# A nanobody against a MerR family regulator

The nanobody covers a largely helical surface of a MerR family transcriptional regulator from Gammaproteobacteria, where leucines and aromatic side chains lie among glutamines. All structures and outcomes here are computed predictions, untested by experiment.

Target sequence: MPTQKTEPAPPIPDKRYFTIGEVASLCGLKPHVLRYWEQEFEQLQPVKRRGNRRYYQRQDVLLVRQLCHLLYEQGFTIAGARQWLDGEQADDDNQRSQQLIRQTISELEQLLVTLKSV

Starting nanobody: QVKLQQSGGGLVQPGGSLRLSCAASESFSPLDKLGWYRQAPGNQRELVATIFFAGFTKYADSVKGRFTISRDNAKNTVYLQMNNLEPGDTAVYYCNLSRLGGPGQWATYWGQGTQVTVSS

The predicted pose of the binder on its target:
């Protein structure tokens, strides 16, 4: 079965700090989207310098790429993306139980297909 | 149904190191979220470290700089390298895998747990 048709992300340059323009370019975004996401995601906390220049680290570039995939490719809302990033909320027993039930149904449906083919 | 098999725990002196391993019964999907949690007796299970699809990692403040999560997709294995261990790191450690099942939905699978004990 083919995996998702995801092109490899461009290599992240070997440097400590990235400007907002560099991160935007590496992630295929406009800088104002990054500024908006800073307000929405606590994990995205650039180092700010005097003036208005924002500097990001390598981990921030990786987080922004993760957010692009969740929001633009996987259909997450901002709130859903926060839950995905926040492991503590992902431990909700009801959500876990419902997801396990859904997974079990999918597996049973696949088994039925196999049995019909025999 | 992904099964997670853990190994690598044990007893270690303060300042020591351990590497925990967690092998999956099938290949990781590119979008899987992998993590380590721990639970000491009488406490709630807490997040220790997470590694996401794009390589972003997240650590609990209490372990930053000492613990490193990594994955080897060829071996279907996630690791937790634990350095400079302290008695407060004593807990049962659990790996987990979260796999997207649809828009905004995911299933989470847990390993069996491995004991880590740090005592002098």
């Amino acid at each position: 079965m083919p995996t998702q048709k995801t092109e490899p992300a461009p290599p992240i340059p070997d440097k400590r700090y990235f400007t907002i323009g560099e991160v935007a370019s590496l992630c295929g975004l406009k800088p104002h989207v990054l500024r908006y996401w800073e307000q929405e995601f606590e994990q995205l906390q650039p180092v700010k310098r005097r003036g208005n220049r924002r500097y990001y680290q390598r981990q921030d570039v990786l987080l922004v790429r993760q957010l692009c995939h969740l929001l633009y490719e996987q259909g997450f809302t901002i709130a859903g993306a926060r839950q995905w990033l926040d492991g503590e909320q992902a431990d909700d027993d009801n959500q876990r139980s419902q997801q396990l039930i859904r997974q079990t149904i999918s597996e049973l449906e696949q088994l039925l297909v196999t049995l019909k083919s025999v | 149904q992904v099964k997670l098999q853990q190994s690598g725990g044990g007893l270690v002196q303060p300042g020591g190191s351990l590497r925990l391993s967690c092998a999956a019964s099938e290949s990781f999907s590119p979008l899987d979220k992998l993590g380590w949690y721990r639970q000491a007796p009488g406490n709630q299970r807490e997040l220790v470290a997470t590694i996401f699809f794009a390589g972003f990692t997240k650590y609990a403040d209490s372990v930053k700089g000492r613990f490193t999560i990594s994955r080897d997709n060829a071996k279907n294995t996630v690791y937790l390298q634990m350095n400079n261990l302290e008695p407060g790191d004593t807990a049962v450690y659990y790996c987990n895998l979260s796999r997207l099942g649809g828009p905004g939905q995911w299933a989470t699978y847990w390993g069996q747990g491995t004991q880590v004990t740090v005592s002098s």

Numbering runs sequentially along each chain, without an antibody scheme. Residues belong to the nanobody unless marked as the target's. Each variant is compared with its parent sequence, the best design so far.

## 1. Leucine in place of Phe52

Phe52, in CDR2, rests against target Gln66, Trp84 and Leu85. Does leucine here undermine what the parent sequence does well?

Yes, it undermines predicted binding. No reliable pose emerges, perhaps because leucine cannot span the surface the ring covers.

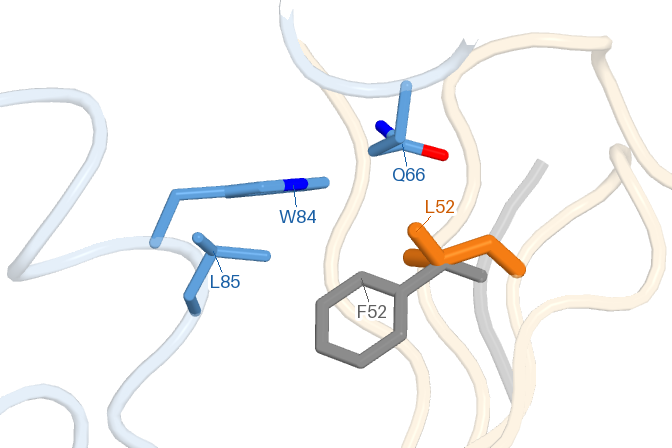
Leucine (orange) in place of Phe52 (gray), overlaid on the parent pose beside target Gln66, Trp84 and Leu85 (blue). Each close-up shows one of several predicted models, with close polar atoms joined by dashes; the discussion ignores those that don't recur across predictions.

## 2. Valine in place of Gly104

Gly104, in CDR3, has no lasting target contact. What does valine here do to binding?

It impairs predicted binding and leaves the nanobody's placement uncertain. The loop may need glycine's backbone freedom.

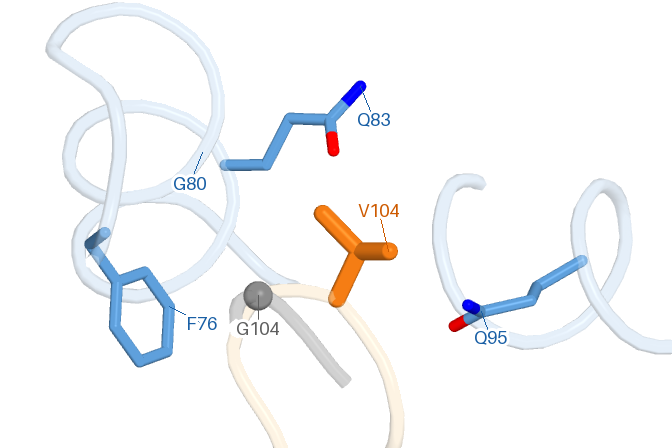
Valine in place of Gly104, with target Phe76, Gly80 and Gln83.

## 3. Glycine in place of Lys33

Lys33, in CDR1, lies against target Trp84 and hydrogen-bonds to its backbone. Would glycine be a gain or a loss?

A large predicted loss, with no dependable pose. Removing the side chain probably sacrifices both interactions.

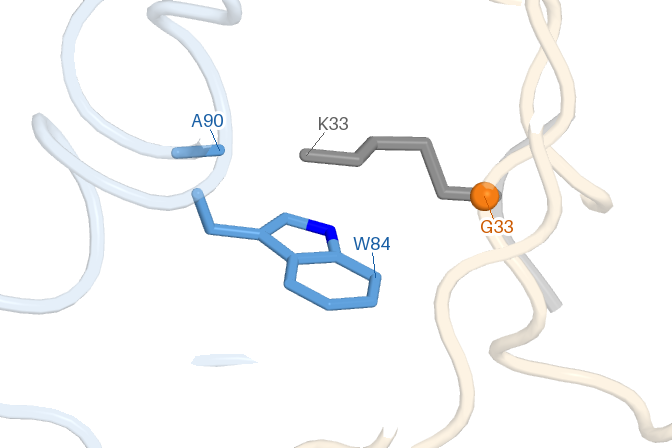
Glycine in place of Lys33, overlaid on the parent pose near target Trp84 and Ala90.

## 4. Glutamate in place of Thr108

Thr108, in CDR3, grazes target Gln99. Does glutamate here undermine the parent sequence?

Yes, predicted binding falls sharply, and the pose becomes unclear. The faint original contact does not explain so large an effect.

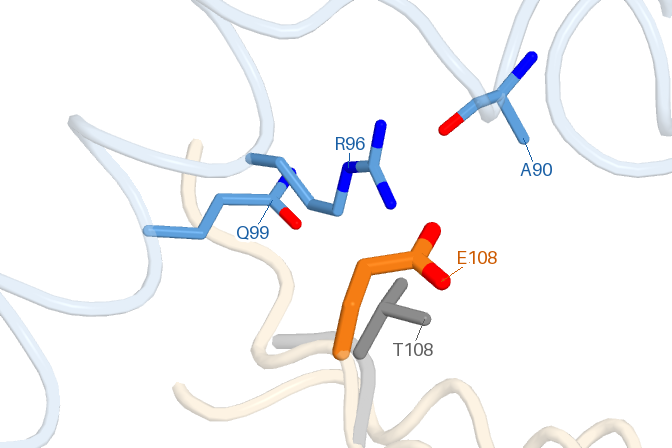
Glutamate in place of Thr108, overlaid on the parent pose near target Arg96 and Gln99.

## 5. Isoleucine in place of Leu31

Leu31, in CDR1, leans on target Gln74. How does isoleucine affect binding?

It leaves predicted binding about unchanged and is not kept. The pose shifts, but isoleucine still meets target Gln74, plausibly because it matches leucine in size and hydrophobicity.

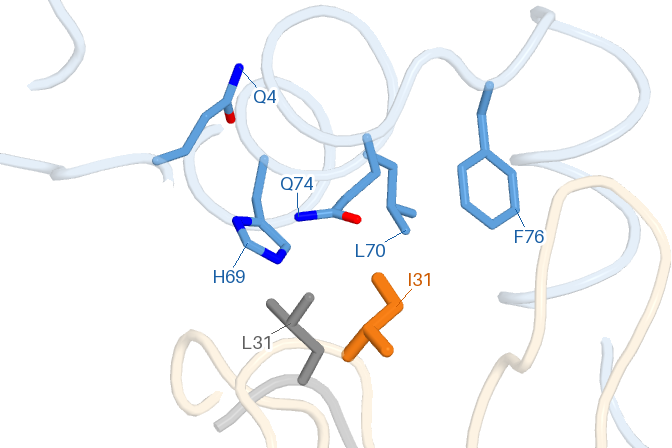
Isoleucine in place of Leu31, with target His69, Gln74 and Phe76.

## 6. Arginine in place of Lys33

Would arginine be a gain or a loss where Lys33 touches target Trp84 and hydrogen-bonds to its backbone?

A predicted gain, and it is carried forward. Arg33 hydrogen-bonds to the backbones of target Trp84 and Glu88 and lies against target Trp84 and Gly87. Its branched guanidinium group probably reaches more carbonyls than lysine can. As the pose shifts, Phe53, Pro103 and Gln105 gain contacts, while Ala54 loses its hold on target Arg65 and Gln66.

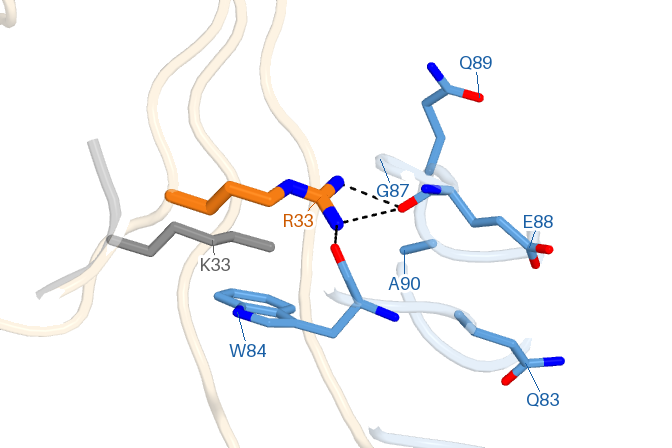
Arginine in place of Lys33, with target Trp84, Gly87 and Glu88.

## 7. Leucine in place of Phe56, valine in place of Trp106, glutamine in place of Tyr109

Phe56, in CDR2, covers target Gln59, Leu62, Leu63 and Leu85. In CDR3, Trp106 spreads over target Phe76, Gln83, Trp84 and Glu88 through Ala90, hydrogen-bonding to target Glu88 and Asn94, while Tyr109 brushes target Arg102. Do these mutations undermine the parent sequence?

Yes, they weaken predicted binding. Leu56 retains only target Leu63, Val106 only target Trp84, and Gln109 has no steady partner. The pose shifts, breaking hydrogen bonds to target Gln59 and Gln66. Reduced coverage may be responsible, but no mutation is isolated.

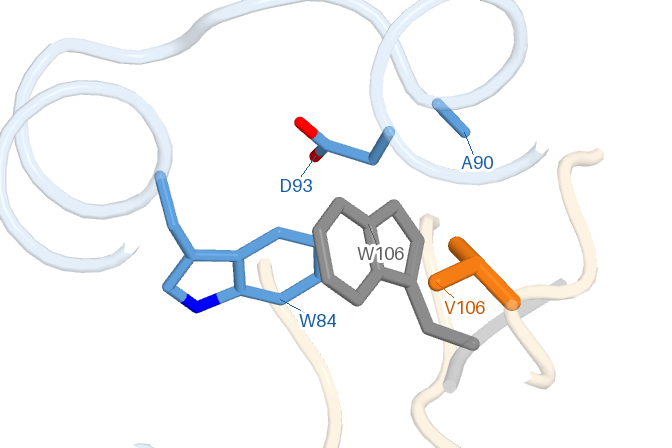
Valine in place of Trp106, with the parent overlaid on the new pose near target Trp84, Ala90 and Asp93.

## 8. Tryptophan in place of Phe56, serine in place of Thr57, histidine in place of Trp106

Phe56 covers the target's leucines, Thr57's backbone hydrogen-bonds to target Gln59, and Trp106 spans target Trp84 and the following loop. What do these mutations do to binding?

They severely impair predicted binding, leaving no trustworthy pose. Altered ring sizes might spoil the fit, though the effects cannot be separated.

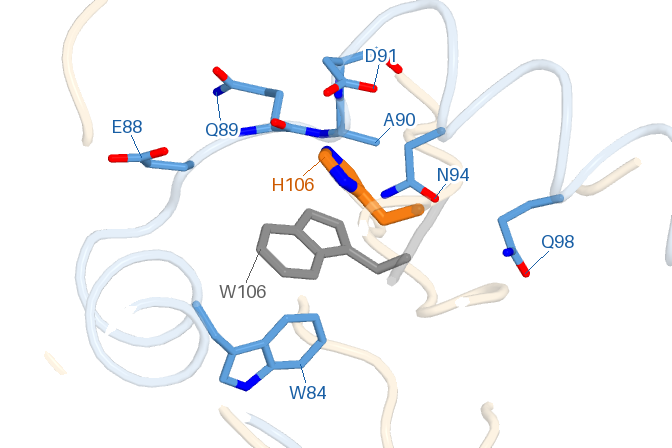
Histidine in place of Trp106, overlaid on the parent pose near target Trp84, Glu88 and Asn94.

## 9. Tyrosine in place of Phe56, valine in place of Ser98, leucine in place of Gly101

Phe56 sits on the target's leucines; in CDR3, Ser98 meets target Trp84 and Gly101 skims target Gln98. Would this combination be a gain or a loss?

A predicted gain, making this the parent sequence. Tyr56 keeps the leucine contacts, Val98 touches target Trp84 and Gln89, and Leu101 has no stable partner. The pose shifts, trading some contacts and adding hydrogen bonds from Pro30 to target His69 and from Arg33 to target Gly87. Valine may suit the target's indole ring better than serine, but the credit belongs to the set.

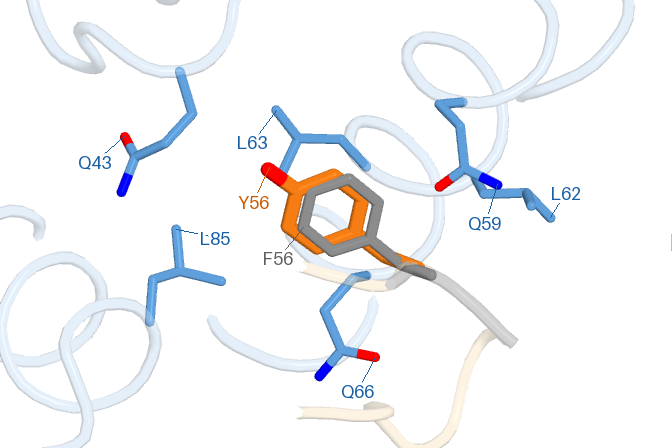
Tyrosine in place of Phe56, with target Leu62, Leu63 and Leu85.

## 10. Leucine in place of Ala54

Ala54, in CDR2, again nestles against target Arg65 and Gln66, its backbone hydrogen-bonding to the latter. Does leucine undermine this parent sequence?

No, it keeps pace in predicted binding, though it is not adopted. Leu54 touches only target Arg65, and hydrogen bonds to target Gln66, His69 and Gly87 disappear. Its larger nonpolar surface may compensate.

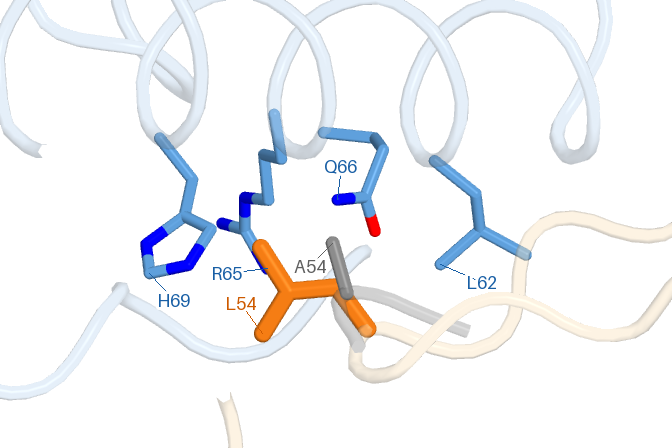
Leucine in place of Ala54, with target Arg65 and Gln66.

## 11. Leucine in place of Phe52, serine in place of Tyr56, leucine in place of Val98

Phe52 and Val98 both contact target Trp84, while Tyr56 covers the target's leucines. How do these mutations affect binding?

They greatly impair predicted binding, and no convincing pose remains. Losing both rings probably strips away hydrophobic contact, though Leu98 may contribute.

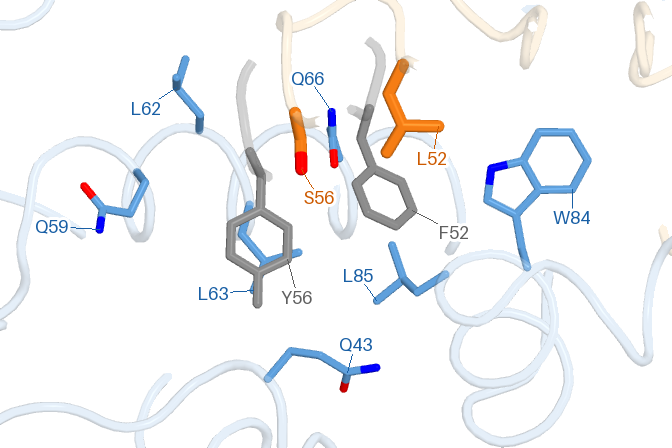
Leucine in place of Phe52 and serine in place of Tyr56, with target Leu62, Leu63, Trp84 and Leu85.

## 12. Leucine in place of Trp106

Trp106 now rests only on target Gln89. Would leucine be a gain or a loss?

A large predicted loss, with the pose unresolved. That modest contact does not account for the size of the drop.

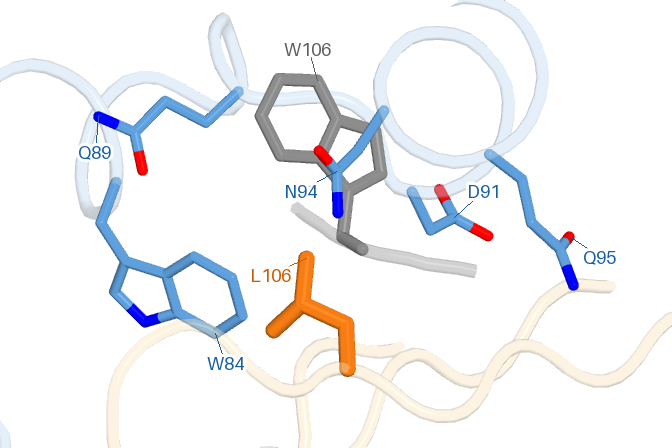
Leucine in place of Trp106, with target Trp84 and Gln89.

## 13. Lysine in place of Pro30, leucine in place of Phe52, histidine in place of Tyr56

Pro30, in CDR1, hydrogen-bonds through its backbone to target His69, while Phe52 and Tyr56 cover target Trp84 and the nearby leucines. Do these mutations undermine the parent sequence?

Yes, predicted binding suffers badly, with no settled placement. Leu52 was unfavorable alone and is a likely contributor; the other mutations' shares are unknown.

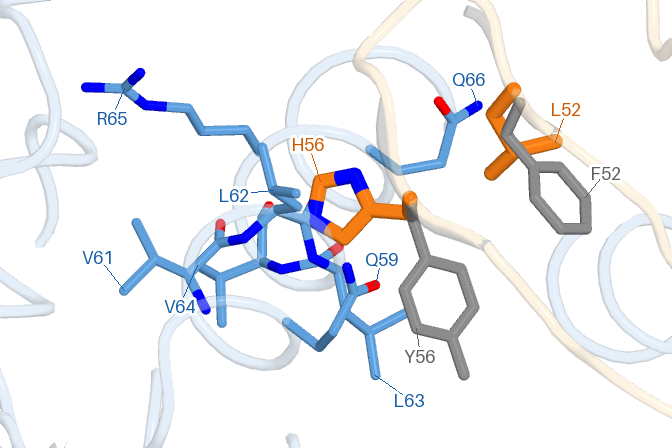
Histidine in place of Tyr56 and leucine in place of Phe52, overlaid on the parent pose near target Leu62, Leu63 and Gln66.

## 14. Tyrosine in place of Phe53, tryptophan in place of Ala54, proline in place of Tyr56

The backbones of Phe53 and Ala54 hydrogen-bond to target Gln66, and Tyr56 lies on the target's leucines. What do these mutations do to binding?

They strongly impair predicted binding, yielding no clear pose. Proline could distort CDR2, or the added bulk could crowd it.

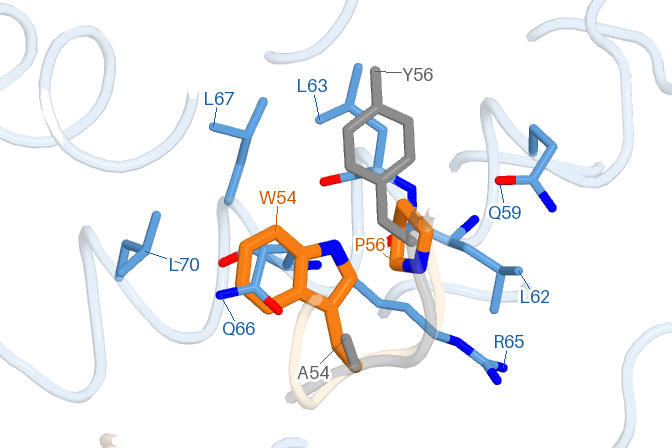
Tryptophan in place of Ala54 and proline in place of Tyr56, overlaid on the parent pose near target Leu62, Arg65 and Gln66.

## 15. Serine in place of Ala54

Would serine be a gain or a loss where Ala54 meets target Arg65 and Gln66?

A large predicted loss, without a reliable pose. Since the bigger leucine is tolerated, the likely problem is polarity: a hydroxyl may be costly to bury here.

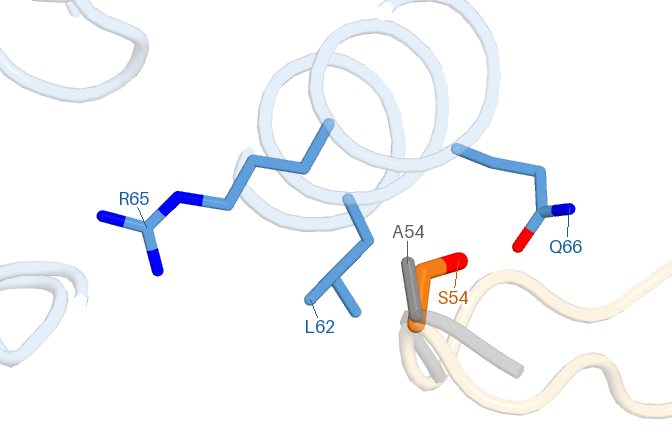
Serine in place of Ala54, overlaid on the parent pose near target Leu62, Arg65 and Gln66.

## 16. Isoleucine in place of Phe53

Phe53, in CDR2, presses against target His69 while its backbone hydrogen-bonds to target Gln66. Does isoleucine undermine this arrangement?

Yes, predicted binding drops steeply. In the shifted pose Ile53 has no steady contact, Pro30 releases target His69, and Leu31 leaves target Gln74. A flat ring against the histidine may help position both loops.

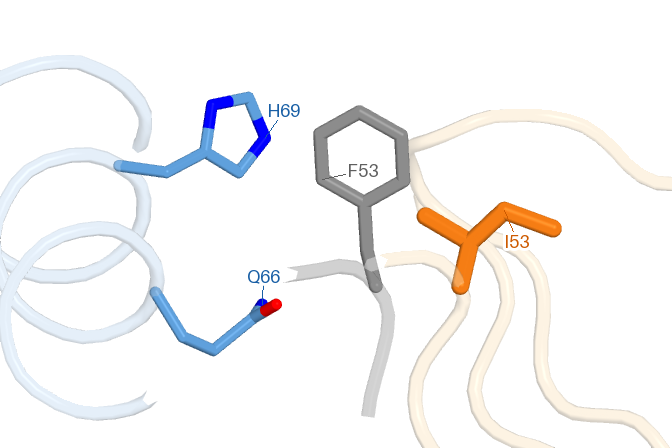
Isoleucine in place of Phe53, with target Gln66 and His69.

## 17. Threonine in place of Leu31, leucine in place of Thr57, valine in place of Trp106

Leu31 touches target Gln74, Thr57 hydrogen-bonds to target Gln59, and Trp106 meets target Gln89. How do these mutations affect binding?

They enhance predicted binding and are kept. Val106 settles against target Trp84, Thr31 only grazes target Gln74 and Trp84, Leu57 has no lasting contact, and Val98 leaves target Gln89. Nonpolar contact with the indole may help, but no mutation is isolated, and the mostly lost contacts do not explain the gain.

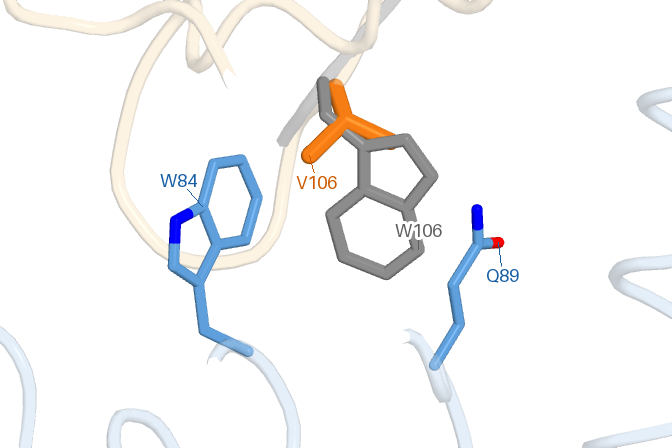
Valine in place of Trp106, with the parent overlaid on the new pose near target Trp84 and Gln89.

## What does this target want from a binder?

Variant 17 is the best overall, predicted to bind far better than the starting nanobody, with moderate confidence in its interface.

Final sequence: QVKLQQSGGGLVQPGGSLRLSCAASESFSPTDRLGWYRQAPGNQRELVATIFFAGYLKYADSVKGRFTISRDNAKNTVYLQMNNLEPGDTAVYYCNLVRLLGPGQVATYWGQGTQVTVSS

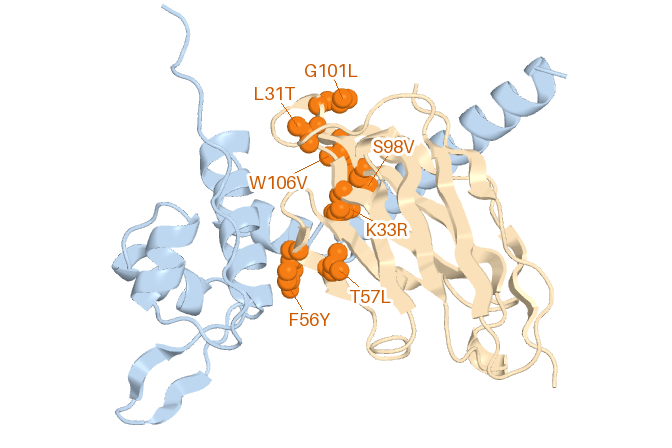
The final complex, with the target pale blue, the nanobody pale orange and mutated side chains as orange spheres.

The predictions favor hydrophobic cover for target Trp84, Leu85, Leu62 and Leu63, supplied by aromatic Phe52 and Tyr56 and compact Val98 and Val106, with Leu100 on target Phe76. They also favor a ring at position 53 against target His69 and a nonpolar residue, alanine or leucine, at 54.

Polar contacts complete the modelled interface. Arginine is preferred at 33, where it reaches the backbone of target Trp84, and Lys58 forms a salt bridge with target Asp86. The backbones of Phe53 and Ala54 hydrogen-bond to target Gln66, and that of Pro30 to target His69.

The predictions discourage replacing the rings at 52 and 53 with aliphatic side chains, along with glycine at 33, serine at 54, valine at 104 and glutamate at 108. Residues other than phenylalanine or tyrosine at 56 appear only in losing combinations. Position 106 calls for care: leucine alone fares very poorly, while valine appears in both a losing and a winning set.